Biochemist: Which surface does this 64-residue minibinder cover? The target is a MarR family winged helix-turn-helix transcriptional regulator from an unclassified Bosea.

Target: MKTEDMLIGALLRVPAQAIQRRLIKELNASGFDELRLPHMAVLQFPGPDGVRPGTLAERAGMSKQAMNQLLRSLEASGYIARSDLPGESGARVIRLTERGDAAFSKMVESLRDIEREWRAELGSERFGQLKALLFHVWDSPLAR

Starting binder: MLTIEEKEMRYLEKAKKTVDEMKDDPEVRERFNKLSEKEAIDLAMEVASLPASPKYLLRKFLKQ

Predicted starting complex, target first:
């Protein structure tokens, strides 16, 4: 099999899916065993600054109903909490708890481990070239 | 079309602006200003690549 015969979409999709599965596996192994792949949408997008559920749903490409179910699960497990915006009675945002922040930190650590492993396998120069090419596409009209 | 270097400098400028807006945490500005240009670009690019807020990431990476 020659690489010229493989489509770039498949070449990107398979490693990306493997990364996502590993992130969940490592989170579960680190004591965050309630987390499943759909929960990554919340941990990856909102950050701890607070965000409304509708904004989360839009960013994640989900219906509001689906997002609300994820949020209930994460709240029950202690990864997120609702809080009021300063000076706005009744306005609520979703924030990461201390446990949610710890899970996010573990996710970043796992991503950095993956970077080191790919660099070791491919070599630093070639890995750097791969990243530069992906960045060029990532920050371009091709990715919009 | 911007070159890769021009894109990198734009992300660095965004990070500088974010740091300037974080008046409630002057330690972030202090630690950011101690970085070399290469280190600051690398941090800005890492911050841009992650989906969490820039203020959260800058605080997390510079103070931890």
């Amino acid at each position: 099999m020659k690489t010229e015969d493989m489509l770039i979409g498949a070449l990107l999709r398979v490693p990306a899916q493997a990364i996502q599965r590993r992130l969940i596996k490592e989170l579960n192994a680190s004591g965050f065993d309630e987390l499943r792949l759909p929960h990554m949408a919340v941990l990856q997008f909102p950050g701890p600054d607070g965000v409304r559920p509708g904004t989360l749903a839009e960013r994640a490409g989900m219906s509001k109903q689906a997002m609300n179910q994820l949020l209930r699960s994460l709240e029950a497990s202690g990864y997120i909490a609702r809080s009021d915006l300063p000076g706005e009675s009744g306005a609520r945002v979703i924030r990461l708890t201390e446990r949610g922040d710890a899970a996010f930190s573990k996710m970043v650590e796992s991503l950095r481990d993956i970077e080191r492993e790919w660099r070791a396998e491919l070599g630093s120069e070639r890995f750097g070239q791969l990243k530069a090419l992906l960045f060029h596409v990532w920050d371009s009209p091709l990715a919009r | 079309m911007l070159t890769i270097e021009e894109k990198e400098m734009r992300y660095l400028e965004k990070a500088k602006k974010t740091v300037d807006e974080m008046k409630d945490d002057p330690e972030v500005r202090e630690r950011f200003n101690k970085l070399s240009e290469k280190e600051a670009i690398d941090l800005a690019m890492e911050v841009a690549s992650l989906p969490a807020s820039p203020k959260y990431l800058l605080r997390k990476f510079l103070k931890q």

Structural biologist: A mostly helical surface, running from target Gln44 and Phe45, past Asp101, Phe104 and Arg112, to Phe135 and Asp139. All structures and binding effects here are computed, with no experimental measurement behind them.

Biochemist: The first trial mutates the binder with Y11W and Y56V. What happens?

Structural biologist: Computed binding goes down sharply. Binder Tyr11, in helix 1, and Tyr56, in helix 4, pack against the target and hydrogen-bond to its Asp139 and Asp101, respectively. Both hydroxyls disappear, and the variant cannot be placed reliably. Either mutation could be responsible.

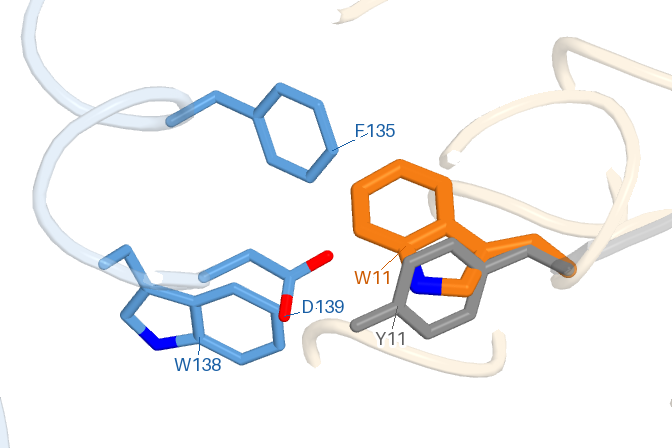
Y11W overlaid on the earlier pose near target Phe135, Trp138 and Asp139, with the old side chain gray, the new orange and target residues blue. Only one of the repeated predictions is pictured each time, with dashes for its possible hydrogen bonds; the text counts only contacts that most of the models share.

Biochemist: What about P51G, in the loop before helix 4?

Structural biologist: It is predicted to be helpful, and becomes the parent sequence for subsequent mutations. Proline rests against target Gln44 and Phe45, whereas glycine only grazes them. Backbone freedom may matter more here than that packing.

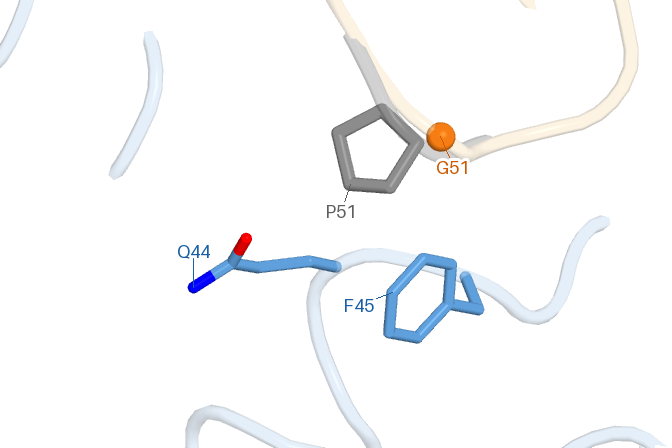
P51G beside target Gln44 and Phe45.

Biochemist: Next come K7Y, G51E and Y56S.

Structural biologist: Predicted binding is greatly reduced, with no dependable pose. Binder Lys7, in helix 1, hydrogen-bonds to target His136 and the backbone of His136 and Asp139. Tyrosine lacks its ammonium group, glutamate restricts the loop, and serine removes Tyr56's ring. Their effects cannot be separated.

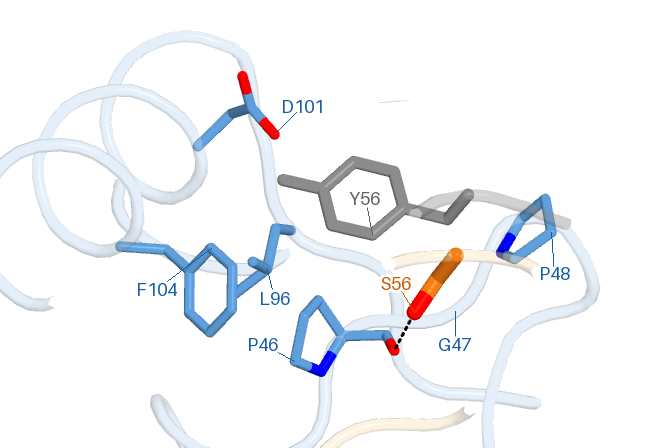
Y56S near target Pro48, Asp101 and Phe104.

Biochemist: And M9E, R10K and G51P?

Structural biologist: Together they are predicted to diminish binding. Binder position 9 makes no lasting contact either way. Lys10 gains a salt bridge to target Asp139, and Pro51 packs on target Gln44 again. The restored proline is a plausible culprit, given the earlier glycine result.

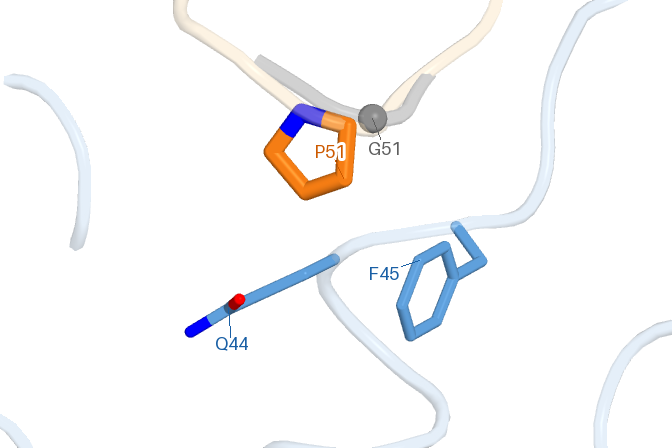
G51P beside target Gln44 and Phe45.

Biochemist: How does K7L fare alone?

Structural biologist: It is predicted to be severely damaging, leaving the binder's placement uncertain. Leucine's side chain is hydrophobic and cannot donate hydrogen bonds, so lysine's bonds around target His136 and Asp139 probably help anchor helix 1.

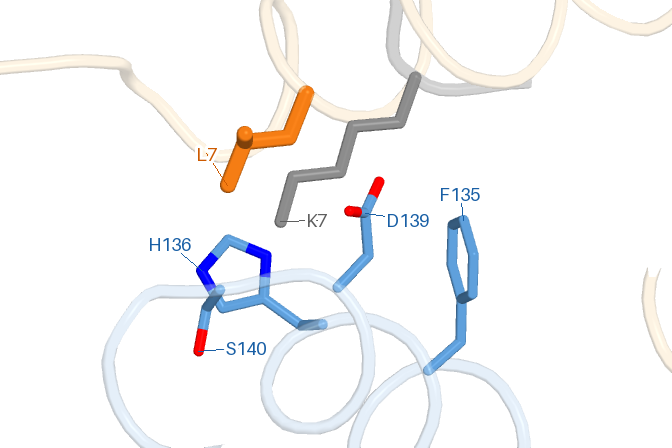
K7L overlaid on the earlier pose near target His136 and Asp139.

Biochemist: Y11D with Y56L?

Structural biologist: Computed binding falls steeply, and no convincing complex emerges. Aspartate would put a negative charge beside target Asp139 and forfeit the ring against target Phe135. Leucine cannot hydrogen-bond to target Asp101. Both could contribute.

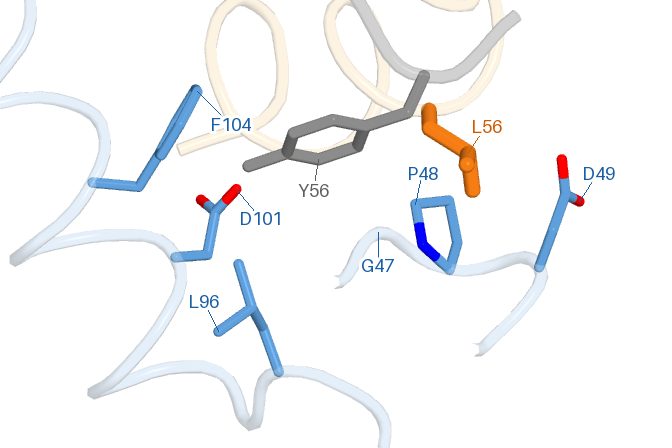
Y56L overlaid on the earlier pose near target Pro48, Asp101 and Phe104.

Biochemist: What do E46D in helix 3 and F61L in helix 4 do?

Structural biologist: Predicted binding is improved, and both enter the parent sequence. The shorter acid switches its salt bridge from target Arg112 to Lys131, despite sitting near the target's negative Glu115. Binder position 61 trades packing on target Val108 for packing and a backbone hydrogen bond with Arg112. Binder Ala48 and Ser49 also gain contact with target Phe135 and Trp138, respectively, suggesting a reseating that neither mutation can claim alone.

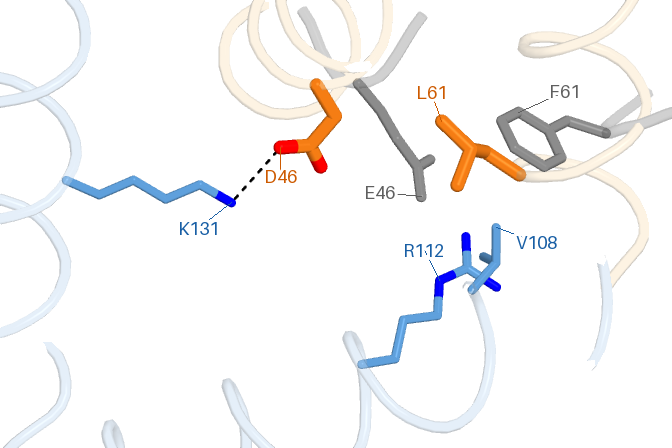
F61L and E46D with target Val108, Arg112 and Lys131.

Biochemist: Then I4V and K60A?

Structural biologist: This pair is predicted to be very harmful. Valine shortens binder Ile4, which touches target His136. Alanine removes Lys60's salt bridge to target Asp101, hydrogen bond to Ser105 and packing on Phe104. That looks the larger loss, but the pose is too uncertain to tell.

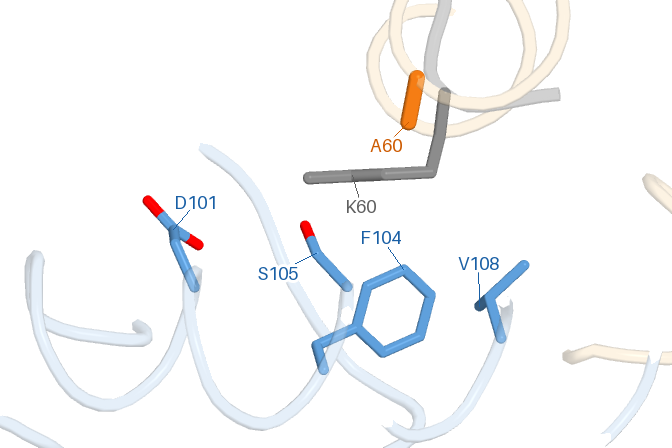
K60A near target Asp101, Phe104 and Ser105.

Biochemist: Suppose we take Y11A, D46L and L57A.

Structural biologist: Computed binding goes far down, without a credible pose. The alanines strip away side chains covering target Phe135 and Phe104, while leucine cannot pair with target Lys131. Any of these losses might suffice.

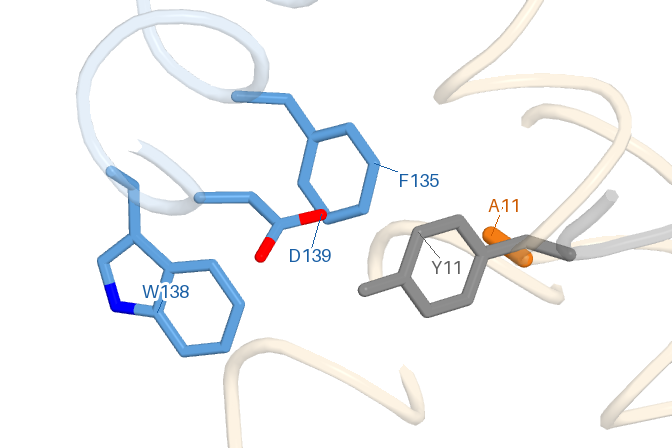
Y11A near target Phe135, Trp138 and Asp139.

Biochemist: How about K7N, A48W and K60Y?

Structural biologist: They are predicted to diminish binding greatly, and the docking is unresolved. Both binder lysines lose their charge and flexible reach. Tryptophan may also crowd the spot where binder Ala48 meets target Phe135 and Trp138.

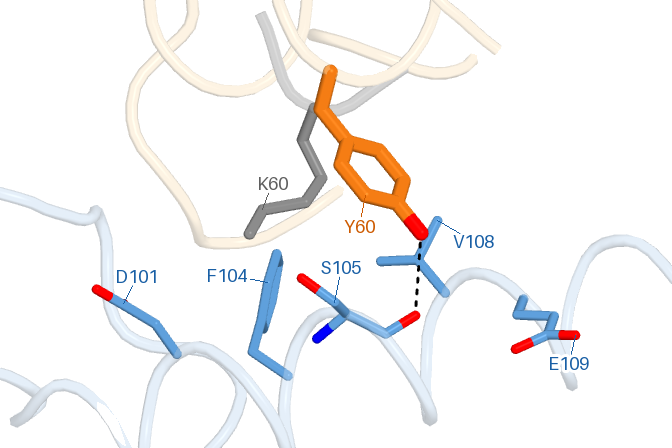
K60Y near target Asp101, Phe104 and Ser105.

Biochemist: M45R, D46E and L50I all lie in helix 3. What is the result?

Structural biologist: Predicted binding is much reduced. Arginine packs on target Phe135 as methionine does, Glu46 returns from target Lys131 to Arg112, and Ile50 gains contact with target Phe104. Binder Gln64 loses its backbone hydrogen bond to Arg112. These contacts don't readily explain so large a drop.

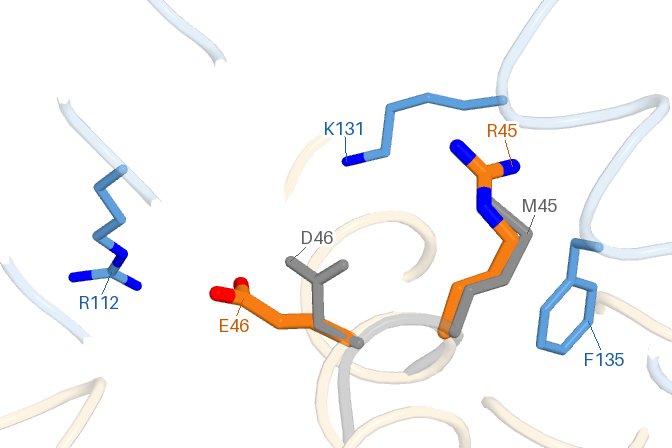
D46E and M45R with target Arg112, Lys131 and Phe135.

Biochemist: And R10K with the loop mutations A52G and S53D?

Structural biologist: The combination is predicted to boost binding, and joins the parent sequence. Binder Lys10 forms a salt bridge with target Asp139, where arginine has no steady partner. The backbone hydrogen bond to target Gln44 passes from binder position 52 to Asp53, which also packs on target Gly47. Binder Leu50 and Tyr56 gain Gln44 contacts too. A second glycine may let the loop settle, though no mutation is isolated.

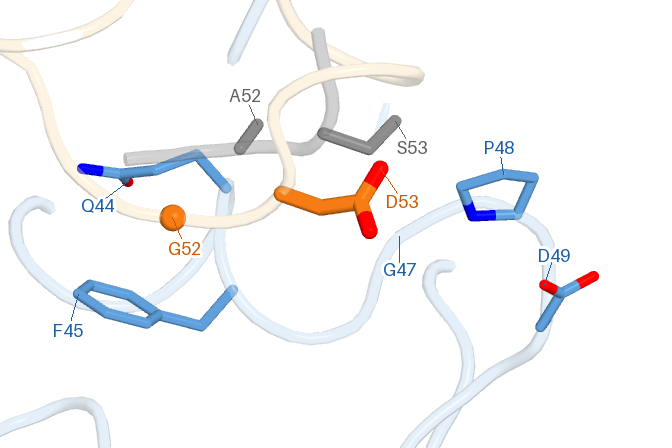
S53D and A52G near target Gln44, Phe45 and Gly47.

Biochemist: Now K7R by itself?

Structural biologist: It is predicted to be highly damaging, with no trustworthy pose. Arginine keeps the charge, but its broad, flat tip may not fit lysine's hydrogen-bonding site at target His136 and Asp139. Alongside the leucine result, this suggests both shape and polarity matter.

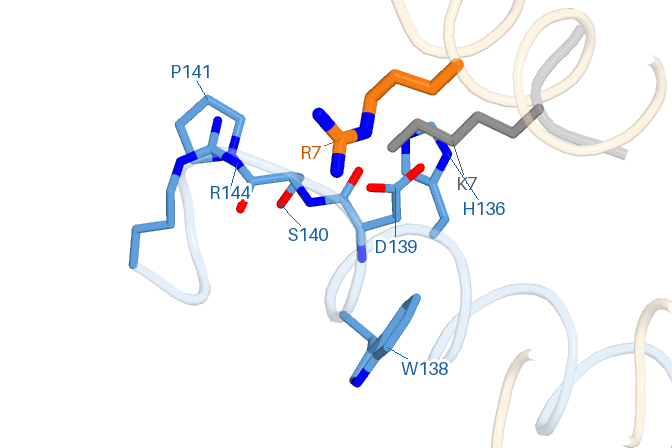
K7R overlaid on the earlier pose near target His136 and Asp139.

Biochemist: What follows from L50F, L61N and Q64Y?

Structural biologist: Computed binding drops substantially. Binder Phe50 packs on target Gln44, Phe104 and Met107, but binder Asp53 loses its Gln44 bond. Asn61 hydrogen-bonds to target Arg112 yet gives up Val108. At the binder's tail, tyrosine keeps none of glutamine's contacts with target Ser105, Val108 and Arg112. The added packing apparently cannot compensate.

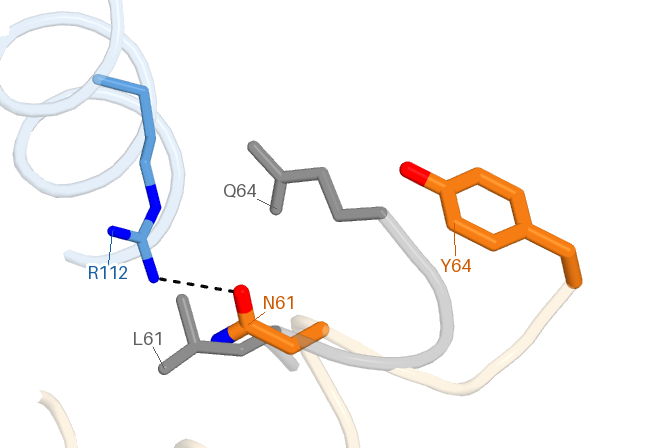
Q64Y and L61N near target Arg112, with the old binder overlaid on the new pose.

Biochemist: Take D46E, Y56R and L61E.

Structural biologist: Predicted binding is sharply reduced, and the arrangement is indeterminate. Charged groups replace the binder's ring against target Leu96 and Phe104 and its leucine against target Val108, probably a poor match for those nonpolar surfaces. Lengthening Asp46 may also disturb its pairing with target Lys131.

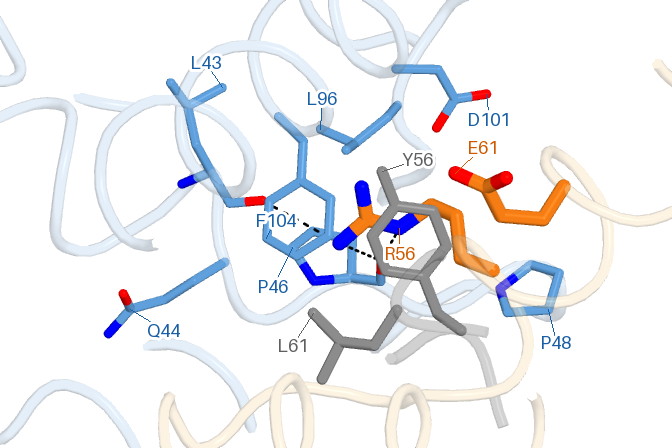
Y56R and L61E, with target Leu96, Asp101 and Phe104 drawn.

Biochemist: What does D53E do?

Structural biologist: That one extra methylene is predicted to be very harmful. Glutamate keeps neither the backbone bond to target Gln44 nor the packing on Gly47. The binder shifts, and its Leu50 and Tyr56 also lose Gln44. The loop seems to need a compact residue here.

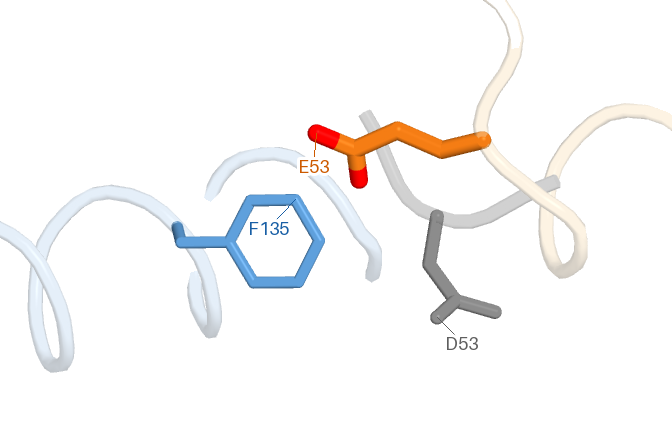
D53E with target Phe135 drawn and the old binder overlaid on the new pose.

Biochemist: M1F, A48V and K55R?

Structural biologist: Computed binding goes down heavily despite new contacts. Binder Phe1 reaches target Pro141, and Arg55 packs on target Pro48 and pairs with Asp49. However, Val48 keeps only target Trp138, losing Phe135, and binder Asp46 loses its salt bridge. Branched valine may displace helix 3, though it isn't tested alone.

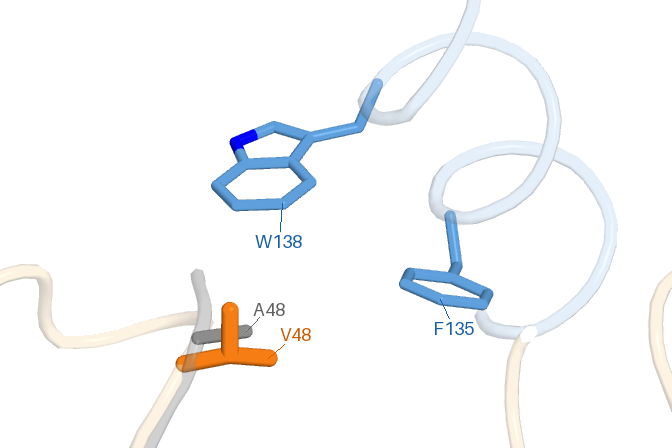
A48V beside target Phe135 and Trp138.

Biochemist: And K7R paired with R59K?

Structural biologist: A large loss is predicted, with no reliable docking. Binder Arg59 merely brushes target Pro48, so lysine there has little contact to disturb. K7R alone is enough for such a loss, presumably by upsetting the bonds around target His136.

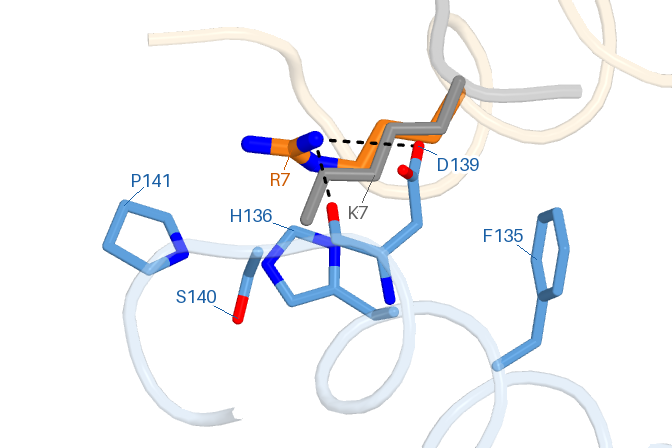
K7R near target His136 and Asp139.

Biochemist: How do K7F, Y11M and A48V fare?

Structural biologist: They are predicted to be strongly damaging, leaving no well-defined complex. Phenylalanine and methionine cannot reproduce the side-chain hydrogen bonds to target His136 and Asp139, and valine adds bulk near target Phe135. Hydrophobic packing alone seems insufficient here.

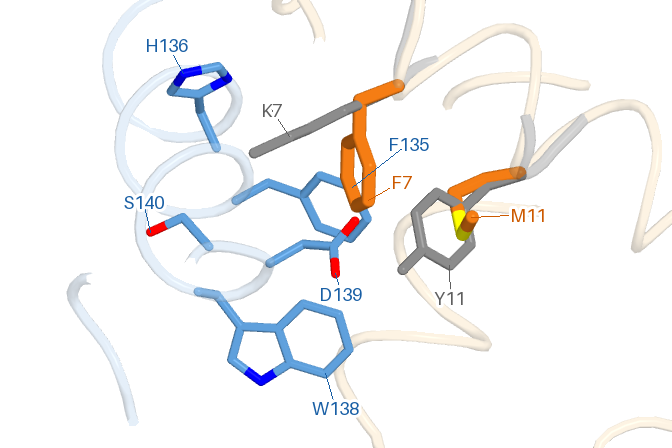
K7F and Y11M overlaid on the earlier pose near target Phe135, His136 and Asp139.

Biochemist: Which design is best overall?

Structural biologist: The parent sequence carrying R10K, E46D, P51G, A52G, S53D and F61L. Its predicted binding is greatly improved over the start, and its interface is modelled with confidence.

Final binder: MLTIEEKEMKYLEKAKKTVDEMKDDPEVRERFNKLSEKEAIDLAMDVASLGGDPKYLLRKLLKQ

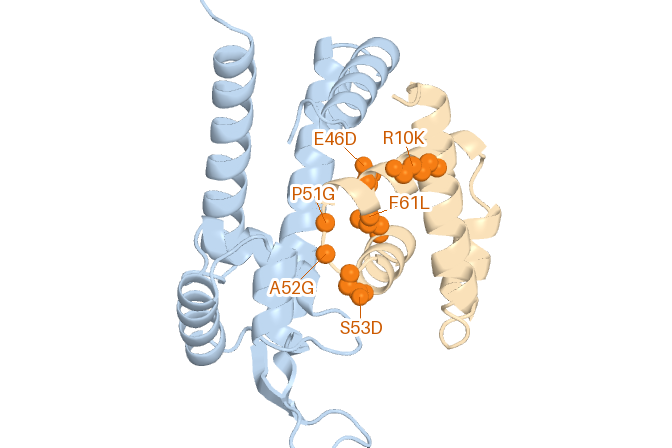
The final complex, with the target pale blue, the binder pale orange and side chains differing from the start as orange spheres.

Biochemist: So what does this target want from a binder?

Structural biologist: The predictions favor binder Lys7, Lys10 and Tyr11 supplying polar contacts around target His136 and Asp139. Binder Met45 and the small Ala48 and Ser49 cover target Phe135, while Asp46 pairs with target Lys131. The loop suits glycines at 51 and 52 and a compact Asp53 beside target Gln44. In helix 4, binder Tyr56, Leu57 and Lys60 pack on target Phe104, with the tyrosine and lysine also engaging Asp101. Binder Leu61 and Gln64 cover target Val108 and Arg112.

Single mutations argue most clearly against replacing binder Lys7, lengthening Asp53 or keeping Pro51. Evidence from combined mutations is less certain, but it disfavors bulk at binder position 48 and the loss of Tyr11, Tyr56 or Lys60.